# Designing an antibody Fv against an Acinetobacter DUF2237 protein

The target is a DUF2237 domain-containing protein from Acinetobacter: MSIHPDPNINRLNVLGEPLSSCCFDPITGYFRNGFCHTATTDLGQHTVCAQMTSEFLNYSQKVGNDLITPFPEAGFPGLKPGDFWCICVTRWVDAYQDGYAPPIKIQACHQAALSYVPLDVLMDYAV

The starting Fv, each chain numbered sequentially: VH: EVKLVESGGDLVKPGGSLKLSCAASGFTFSKYDMSWVRQTPDKRLEWVATIRHKKSKIYYPDSVKGRFTISRDNAKNTLYLQIDSLKSEDTAIYFCARGNYFNKMRYWGQGTSVTVSS VL: DIVMTQSPATLSVTPGDRVSLSCRASQTVLPNLHWYQQKSHESPRLLIKFGSERDSGIPSRFSGSGSGSDFTLSINSVEPEDVGVYYCQNGYTSSITFGGGTKLEIK

Co-folded model of the target and the binder:
């Protein structure tokens, strides 16, 4: 497979520090390498390391972003409350606006997320 | 169904003050960021204030900072905008909106008209 | 501040026409861009979020595309009810601004 993180996009988190891993079990990330790395090919901008809650999972399913059902063809295991996963930043922002934003692992959120959501909003959800 | 109803718009003189209200229904008001957006006579839209639901943080553009005060009463499901030291350029229709300063405004009220004239 | 420039200012069309409305940002805003419709004597209504995603209940004839600094709202087959003014809005975190609008009217 030739898909890999874009070397021209930094690997800093939203705090300006080296990006920490999000989760290896389940293994997450657009590149399935445990990090919320991104690239120009990552159209979904999977830059937010979120801790799944029942509320967020159910909300996401209702709005057309089913995170519960496994999809093995894409290496997606289906998520349960407590799992960490690199989610699309626009999905996190929509959940925030609808009152369902999950907690996040701030050190594992890629700096590119700041183009969509202010740091002070993300910090309110840091675990 | 989400419903936002503004009131309190009036004809006022420069230098005066006015307080706008927005009654919210059809959703849990305390869980949502709320904003004011105004539409000037030339039909341009301008964001003027946001109050966040979490920690009640407040944001204004520089053009209105110091003169405009947004507040909310979650017990009454009501959003407010206090406008002091009114200027002719504040003439606009003022919309209450569910949304914030960094993203989209999903639901809008019908607006209330403010005219600043000597 | 980010300046949002919309063109054309007015677009006169016949029902059934395909139309495109342009929105250009003065700097890159990524697909953090939203489109609104405002009909006469009404408040704005959200049509397209994040450059290309239709909001709930928006007809499939509306679509959005573009990224960076250049965005397009397309109406595949204009209907008489689509008359109104269309606004783009950046959602960039340091500045929120609206375009000046494009008025869509029927000949």
């Amino acid at each position: 497979m030739s898909i890999h993180p874009d070397p021209n996009i930094n690997r800093l988190n939203v705090l300006g520090e080296p990006l920490s891993s999000c989760c290896f079990d389940p293994i997450t990330g657009y590149f399935r390498n445990g990090f919320c790395h991104t690239a120009t090919t990552d159209l979904g901008q999977h830059t937010v390391c979120a801790q799944m809650t029942s509320e967020f999972l159910n909300y996401s399913q209702k709005v057309g972003n089913d995170l519960i059902t496994p999809f093995p063809e894409a290496g997606f295991p289906g998520l349960k409350p407590g799992d960490f996963w690199c989610i699309c930043v626009t999905r996190w922002v929509d959940a925030y606006q609808d009152g369902y934003a999950p907690p996040i692992k701030i050190q594992a959120c890629h700096q590119a997320a700041l183009s969509y959501v202010p740091l002070d909003v993300l910090m309110d959800y840091a675990v | 169904e989400v419903k936002l109803v503004e009131s309190g718009g009036d004809l006022v003189k420069p230098g005066g003050s006015l307080k706008l209200s927005c009654a919210a229904s059809g959703f849990t008001f305390s869980k949502y960021d709320m904003s004011w957006v105004r539409q000037t006579p030339d039909k341009r839209l301008e964001w003027v204030a946001t109050i966040r639901h979490k920690k009640s943080k407040i944001y204004y553009p520089d053009s209105v900072k110091g003169r405009f005060t947004i507040s909310r009463d979650n017990a009454k499901n009501t959003l407010y905008l206090q406008i002091d030291s009114l200027k002719s350029e504040d003439t606009a229709i003022y919309f209450c909106a569910r949304g914030n300063y960094f993203n989209k405004m999903r639901y809008w009220g019908q607006g209330t008209s403010v005219t600043v004239s000597s | 501040d980010i300046v949002m420039t919309q063109s054309p200012a007015t677009l006169s069309v016949t029902p059934g026409d395909r139309v495109s409305l342009s929105c250009r940002a003065s700097q890159t805003v990524l697909p953090n861009l939203h489109w609104y419709q405002q009909k006469s004597h009404e408040s704005p209504r959200l049509l397209i979020k994040f450059g290309s995603e239709r909001d709930s209940g928006i007809p499939s004839r509306f679509s959005g595309s573009g990224s960076g600094s250049d965005f397009t709202l397309s109406i595949n087959s204009v209907e008489p009810e689509d008359v109104g003014v269309y606004y783009c809005q950046n959602g960039y975190t340091s500045s929120i601004t609206f375009g000046g609008g494009t008025k869509l009217e029927i000949k």

All structures and outcomes here are model predictions, untested by experiment.

## Variant 1: heavy Lys54

We begin with glutamine in place of heavy Lys54, a CDR-H2 residue lying against target Asp124 and Tyr125. The variant's predicted binding falls far below that of the starting design, so lysine stays. No reliable pose emerges, leaving no contacts to explain the drop.

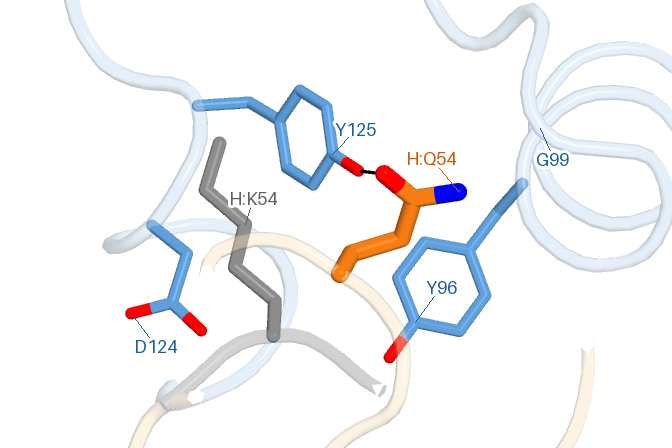
Glutamine in place of heavy Lys54 near target Asp124 and Tyr125, with the old side chain gray, the new one orange and target residues blue. Here and below, any dashes link polar atoms that lie close in one sampled model; only those that persist from model to model count as bonds in the text.

## Variant 2: heavy Arg52 and light Tyr92

Phenylalanine replaces heavy Arg52, which hydrogen-bonds to target Tyr96, forms salt bridges with Asp120 and Asp124, and touches Val121. Arginine replaces light Tyr92, a CDR-L3 residue against target Ser115. One would expect weaker binding than the starting design's, and both are dropped.

Phenylalanine keeps only the Val121 contact, and the new arginine grazes Ser115. Removing a positive charge between two carboxylates is a plausible cost, although the substitutions are not separated.

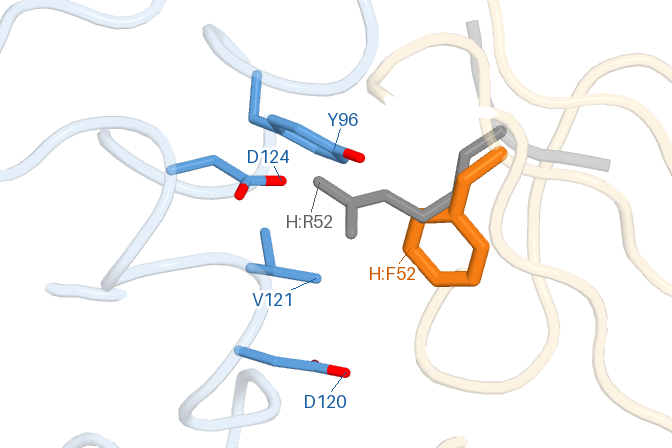
Phenylalanine in place of heavy Arg52, with target Tyr96, Asp120, Val121 and Asp124.

## Variant 3: heavy Tyr101 and light Thr93

Glutamine replaces heavy Tyr101, which rests on target Pro118 from CDR-H3, and tyrosine replaces light Thr93, which meets target Tyr116, Val117 and Pro118. If tested, this pair is predicted to come out behind the starting design, so neither is kept.

Neither newcomer holds a steady contact. Lost packing around target Pro118 probably matters, but we cannot apportion it.

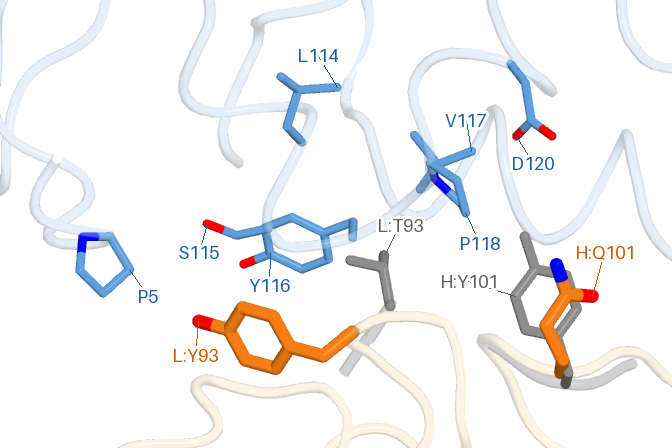
Tyrosine in place of light Thr93 and glutamine in place of heavy Tyr101, near target Tyr116, Val117 and Pro118.

## Variant 4: light Pro31

Aspartate goes in place of light Pro31, which sits against target Tyr116 in CDR-L1. This variant's modelled binding outperforms the starting design's, making it the best design so far.

Aspartate preserves the packing and adds a hydrogen bond to Tyr116, while light Leu30 now reaches that residue too. The likely lesson is that a tyrosine offers both a ring and a polar group, and proline could use only the ring.

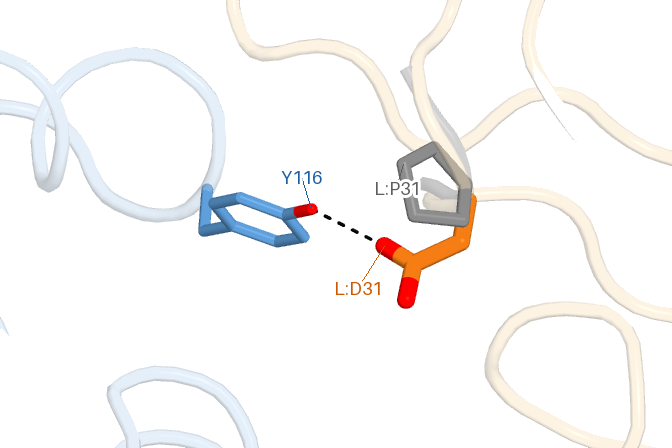
Aspartate in place of light Pro31, with target Tyr116.

## Variant 5: heavy Lys54 and light Val29

Glutamine again replaces heavy Lys54, which now touches target Asp124 and hydrogen-bonds to its backbone. Leucine replaces light Val29, which has no stable target contact. One would expect much weaker binding than for the best design so far, and both are discarded. The model cannot place the Fv reliably, so neither substitution can be singled out.

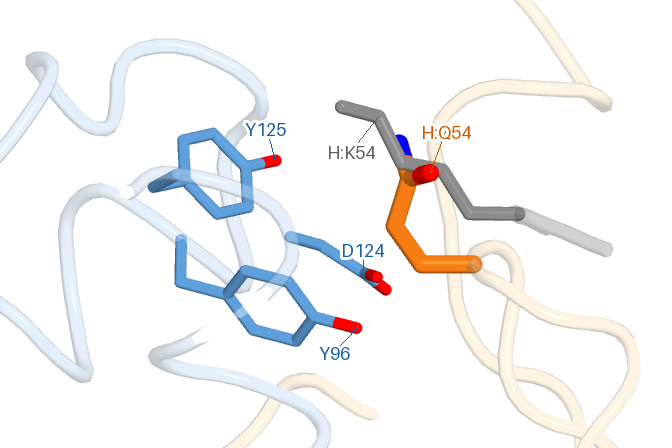
Glutamine in place of heavy Lys54, overlaid on the earlier pose with target Tyr96, Asp124 and Tyr125.

## Variant 6: heavy Lys54

Now glutamine alone replaces heavy Lys54, the partner of target Asp124. In a test, it is predicted to finish far behind the best design so far, and lysine remains. Again there is no dependable pose, so this substitution suffices for the drop in this background, without light Leu29.

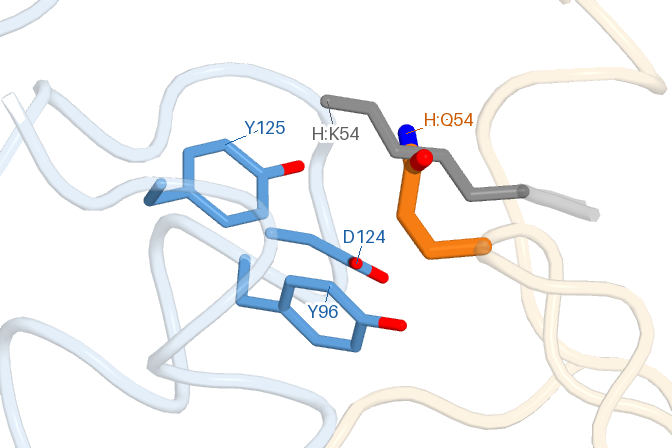
Glutamine in place of heavy Lys54, superimposed on the earlier pose beside target Asp124 and Tyr125.

## Variant 7: light Leu30 and Phe50

Tyrosines replace light Leu30, which contacts target Tyr116, and light Phe50, a CDR-L2 residue against target Thr90 and Tyr116. Predicted binding surpasses that of the best design so far, and both are carried forward.

Light Tyr30 lies against target Ser115. Light Tyr50 packs against target Thr90 and Asp94 and hydrogen-bonds to Asp94, which phenylalanine cannot do. Heavy His53 also gains a hydrogen bond to target Tyr125. This variant alone cannot tell us which tyrosine helps.

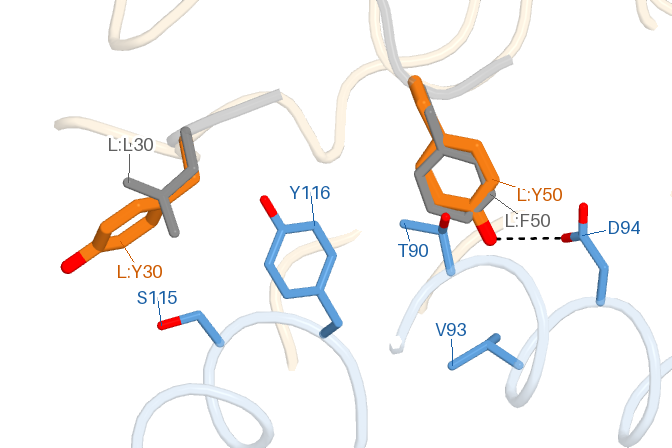
Tyrosines in place of light Phe50 and Leu30, with target Thr90, Asp94, Ser115 and Tyr116.

## Variant 8: heavy Lys54 and light Asp55

Glutamine replaces heavy Lys54, here against target Asp124 and Tyr125, and glutamate replaces light Asp55, which makes no lasting target contact. One would expect this variant to bind about as tightly as the best design so far, which stands.

Glutamine keeps both contacts, and glutamate finds none. Perhaps the improved interface now tolerates losing the lysine, though the local contacts do not show why.

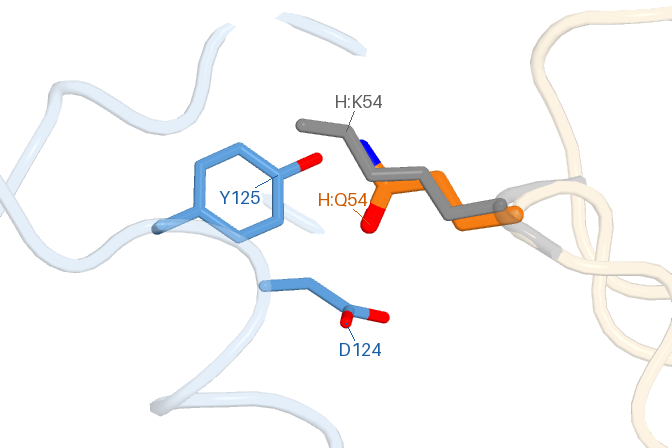
Glutamine in place of heavy Lys54, with target Asp124 and Tyr125.

## Variant 9: heavy Asp33

Asparagine goes in place of heavy Asp33, a CDR-H1 residue that touches and hydrogen-bonds to target Tyr96. If tested, it should, by the model, trail the best design so far by a wide margin, so aspartate stays.

No trustworthy pose results. Since the two residues are nearly the same size, the carboxylate itself probably matters, perhaps as the stronger hydrogen-bond acceptor.

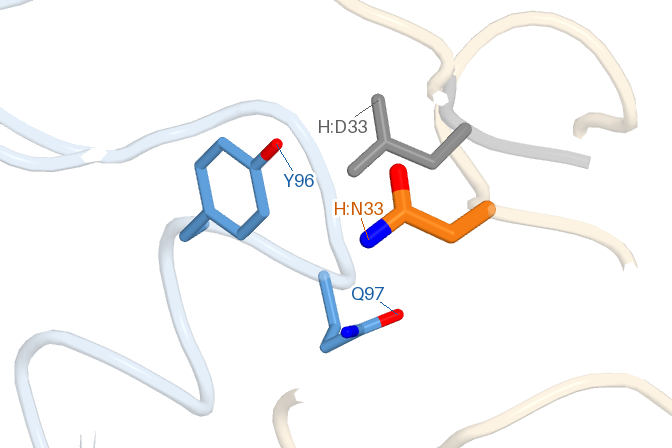
Asparagine in place of heavy Asp33, with target Tyr96 and Gln97.

## Variant 10: light Tyr50

Phenylalanine returns in place of light Tyr50, which packs against target Thr90 and Asp94 and hydrogen-bonds to the latter. Its computed binding greatly underperforms the best design so far, and tyrosine is retained.

The ring now only brushes target Tyr116, and heavy Arg106 loses a salt bridge to target Asp98. Only a hydroxyl has been removed, which suggests that its bond to Asp94 helps seat the Fv.

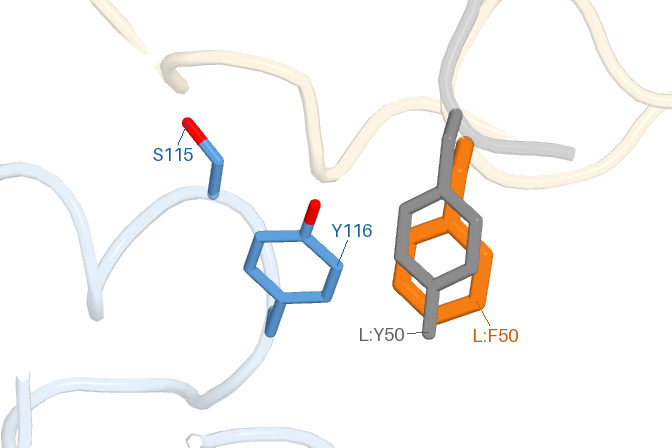
Phenylalanine in place of light Tyr50, with the earlier binder overlaid on the new pose near target Ser115 and Tyr116.

## Variant 11: heavy Lys54

Glutamine by itself replaces heavy Lys54, still against target Asp124 and Tyr125. One would expect binding about equal to that of the best design so far, and lysine is kept.

Glutamine holds only Tyr125, and small contacts come and go elsewhere. The tolerance in variant 8 therefore does not need light Glu55. Compare variant 6: a substitution's effect can depend on its background.

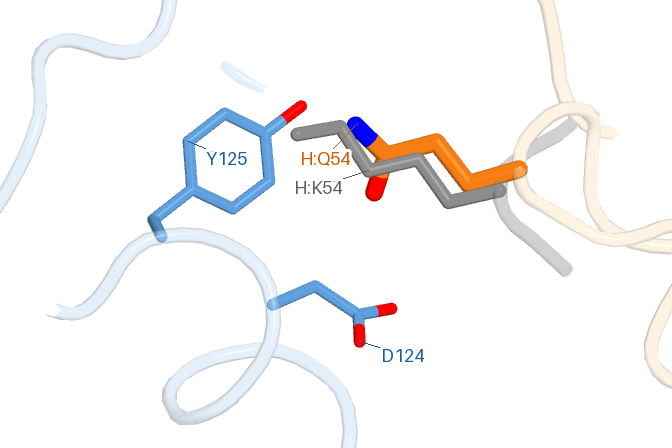
Glutamine in place of heavy Lys54, beside target Asp124 and Tyr125.

## Variant 12: light Tyr50

Isoleucine replaces light Tyr50, the neighbor of target Thr90 and hydrogen-bond partner of Asp94. A test is predicted to put it far behind the best design so far, so tyrosine stays.

The model finds no convincing pose. Isoleucine lacks both ring and hydroxyl, and hydrophobic bulk alone seems a poor match for this polar patch.

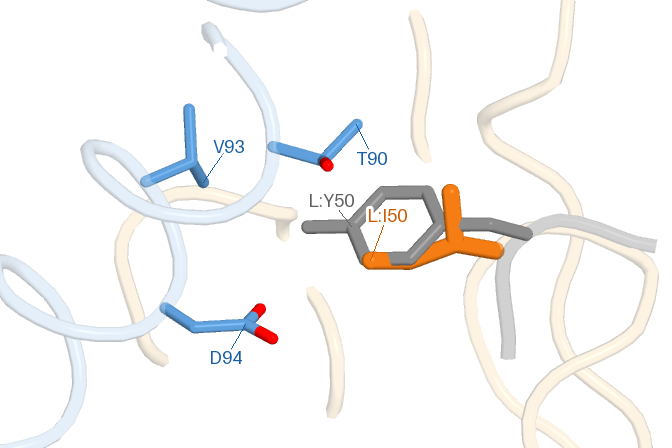
Isoleucine in place of light Tyr50, overlaid on the earlier pose with target Thr90, Val93 and Asp94.

## Variant 13: heavy Asp33 and Phe102

Proline replaces heavy Asp33, the partner of target Tyr96. Tyrosine replaces heavy Phe102, which nestles among target Tyr96, Val117, Pro118 and Val121. Modelled binding falls far short of the best design so far, and neither is adopted.

The pose is uncertain. Losing the carboxylate could suffice, as variant 9 suggests, so we cannot judge the added hydroxyl in this greasy pocket.

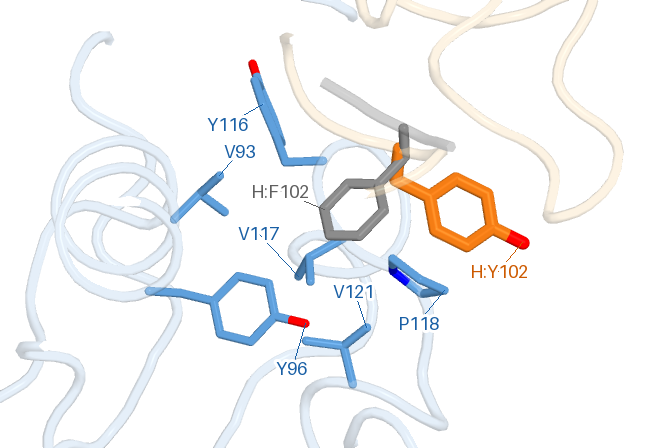
Tyrosine in place of heavy Phe102, with target Tyr96, Val117, Pro118 and Val121.

## Variant 14: heavy His53 and Lys54

Asparagine replaces heavy His53, which touches target Tyr96 and hydrogen-bonds to Tyr125. Glutamine replaces heavy Lys54, beside target Asp124 and Tyr125. One would expect roughly the same affinity as the best design so far, which remains unchanged.

Neither new residue contacts the target steadily, so these two positions apparently contribute little in this background.

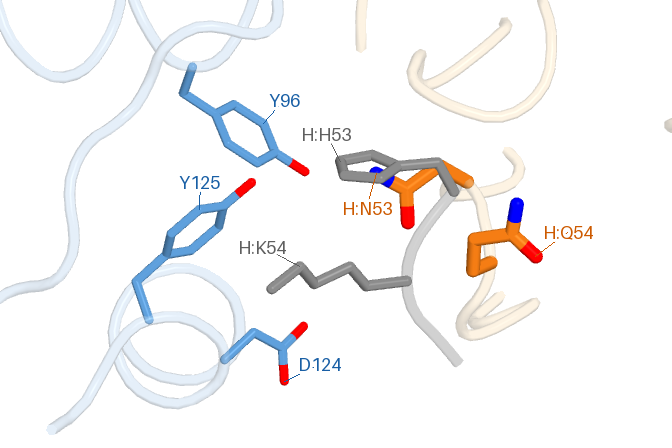
Asparagine in place of heavy His53 and glutamine in place of heavy Lys54, with target Tyr96, Asp124 and Tyr125.

## Variant 15: heavy Tyr101

Arginine goes in place of heavy Tyr101, which lies on target Pro118. If tested, it is predicted to come out level with the best design so far, and it is not kept.

Arginine retains Pro118 and forms a salt bridge with target Asp120. However, heavy Tyr32, Asp33 and His53 each lose a contact, which may offset the gain.

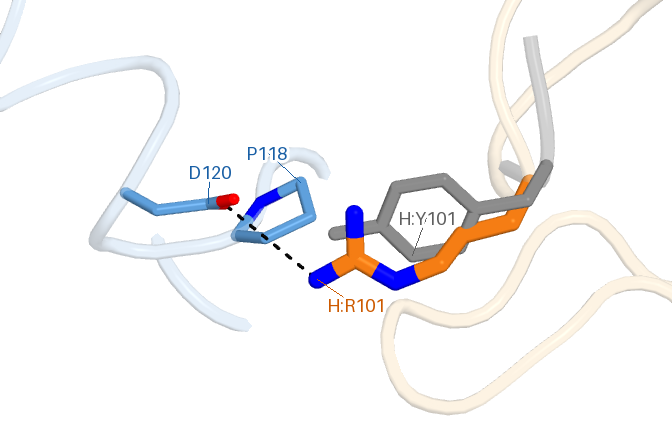
Arginine in place of heavy Tyr101, with target Pro118 and Asp120.

## Variant 16: light Tyr30

Leucine returns in place of light Tyr30, which leans on target Ser115. The variant's predicted binding outperforms the best design so far, and it takes over that role.

Leucine packs against target Tyr116 again, probably a better hydrophobic partner than serine. We can now credit the gain in variant 7 to light Tyr50: an improved pair can carry an unhelpful substitution.

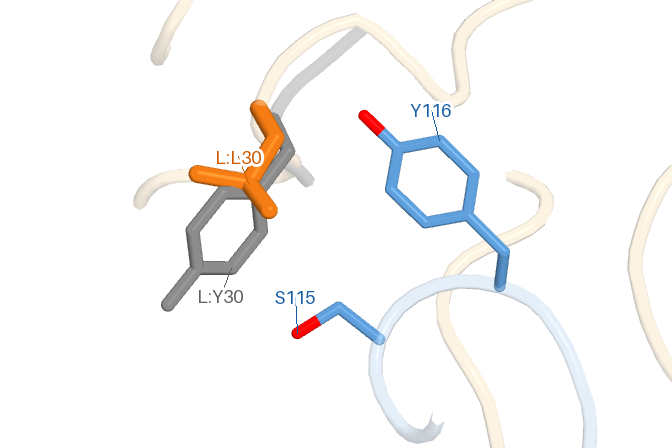
Leucine in place of light Tyr30, with target Ser115 and Tyr116.

## Variant 17: heavy Tyr101

Arginine replaces heavy Tyr101, which now hydrogen-bonds to target Asp120 as well as covering Pro118. One would expect weaker binding than for the best design so far, so tyrosine stays.

Arginine only skims both residues, and light Glu53 loses a salt bridge to target Arg91. Unlike in variant 15, tyrosine already engages Asp120, so arginine presumably has more to lose and less to add.

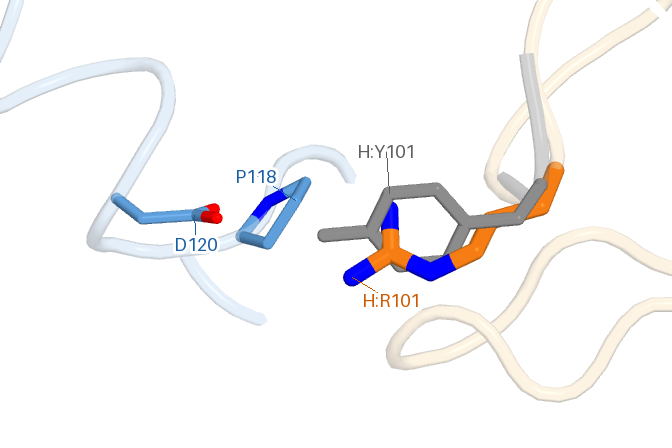
Arginine in place of heavy Tyr101, near target Pro118 and Asp120.

## What this target wants from a binder

The best design overall is variant 16, with aspartate in place of light Pro31 and tyrosine in place of light Phe50. It has a confidently modelled interface and is predicted to bind far better than the start.

Its sequence is: VH: EVKLVESGGDLVKPGGSLKLSCAASGFTFSKYDMSWVRQTPDKRLEWVATIRHKKSKIYYPDSVKGRFTISRDNAKNTLYLQIDSLKSEDTAIYFCARGNYFNKMRYWGQGTSVTVSS VL: DIVMTQSPATLSVTPGDRVSLSCRASQTVLDNLHWYQQKSHESPRLLIKYGSERDSGIPSRFSGSGSGSDFTLSINSVEPEDVGVYYCQNGYTSSITFGGGTKLEIK

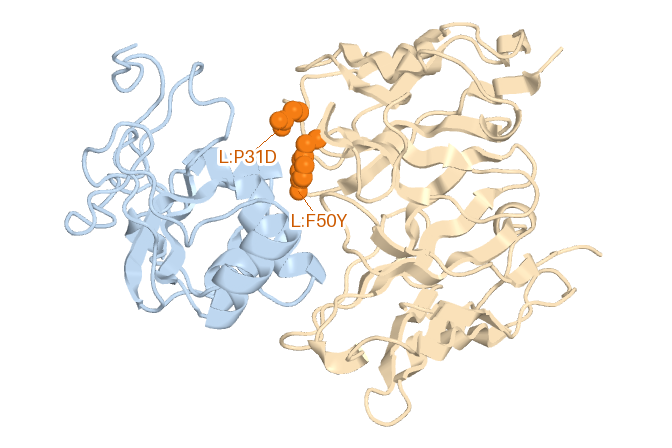
The final complex, with the target pale blue, the binder pale orange and side chains that differ from the start as orange spheres.

The predictions favor specific hydrogen-bond partners: light Tyr50 for target Asp94, heavy Asp33 for target Tyr96, and light Asp31 for target Tyr116, with light Leu30 packing alongside. Heavy Phe102 and Tyr101 supply aromatic cover for the hydrophobic patch around target Pro118, though Phe102 is never varied alone.

The target's acidic residues meet positive side chains in the model. Heavy Arg52, Lys55 and Lys57 face target Asp120 and Asp124, heavy Arg98 and Arg106 face target Asp98, and heavy Lys104 and light Lys49 face target Asp94. Most of these pairings are not probed individually.

The predictions argue against purely hydrophobic residues at light position 50, losing the carboxylate at heavy 33, tyrosine at light 30 and arginine at heavy 101. Glutamine at heavy 54 is at best neutral, and only once the rest of the interface has improved.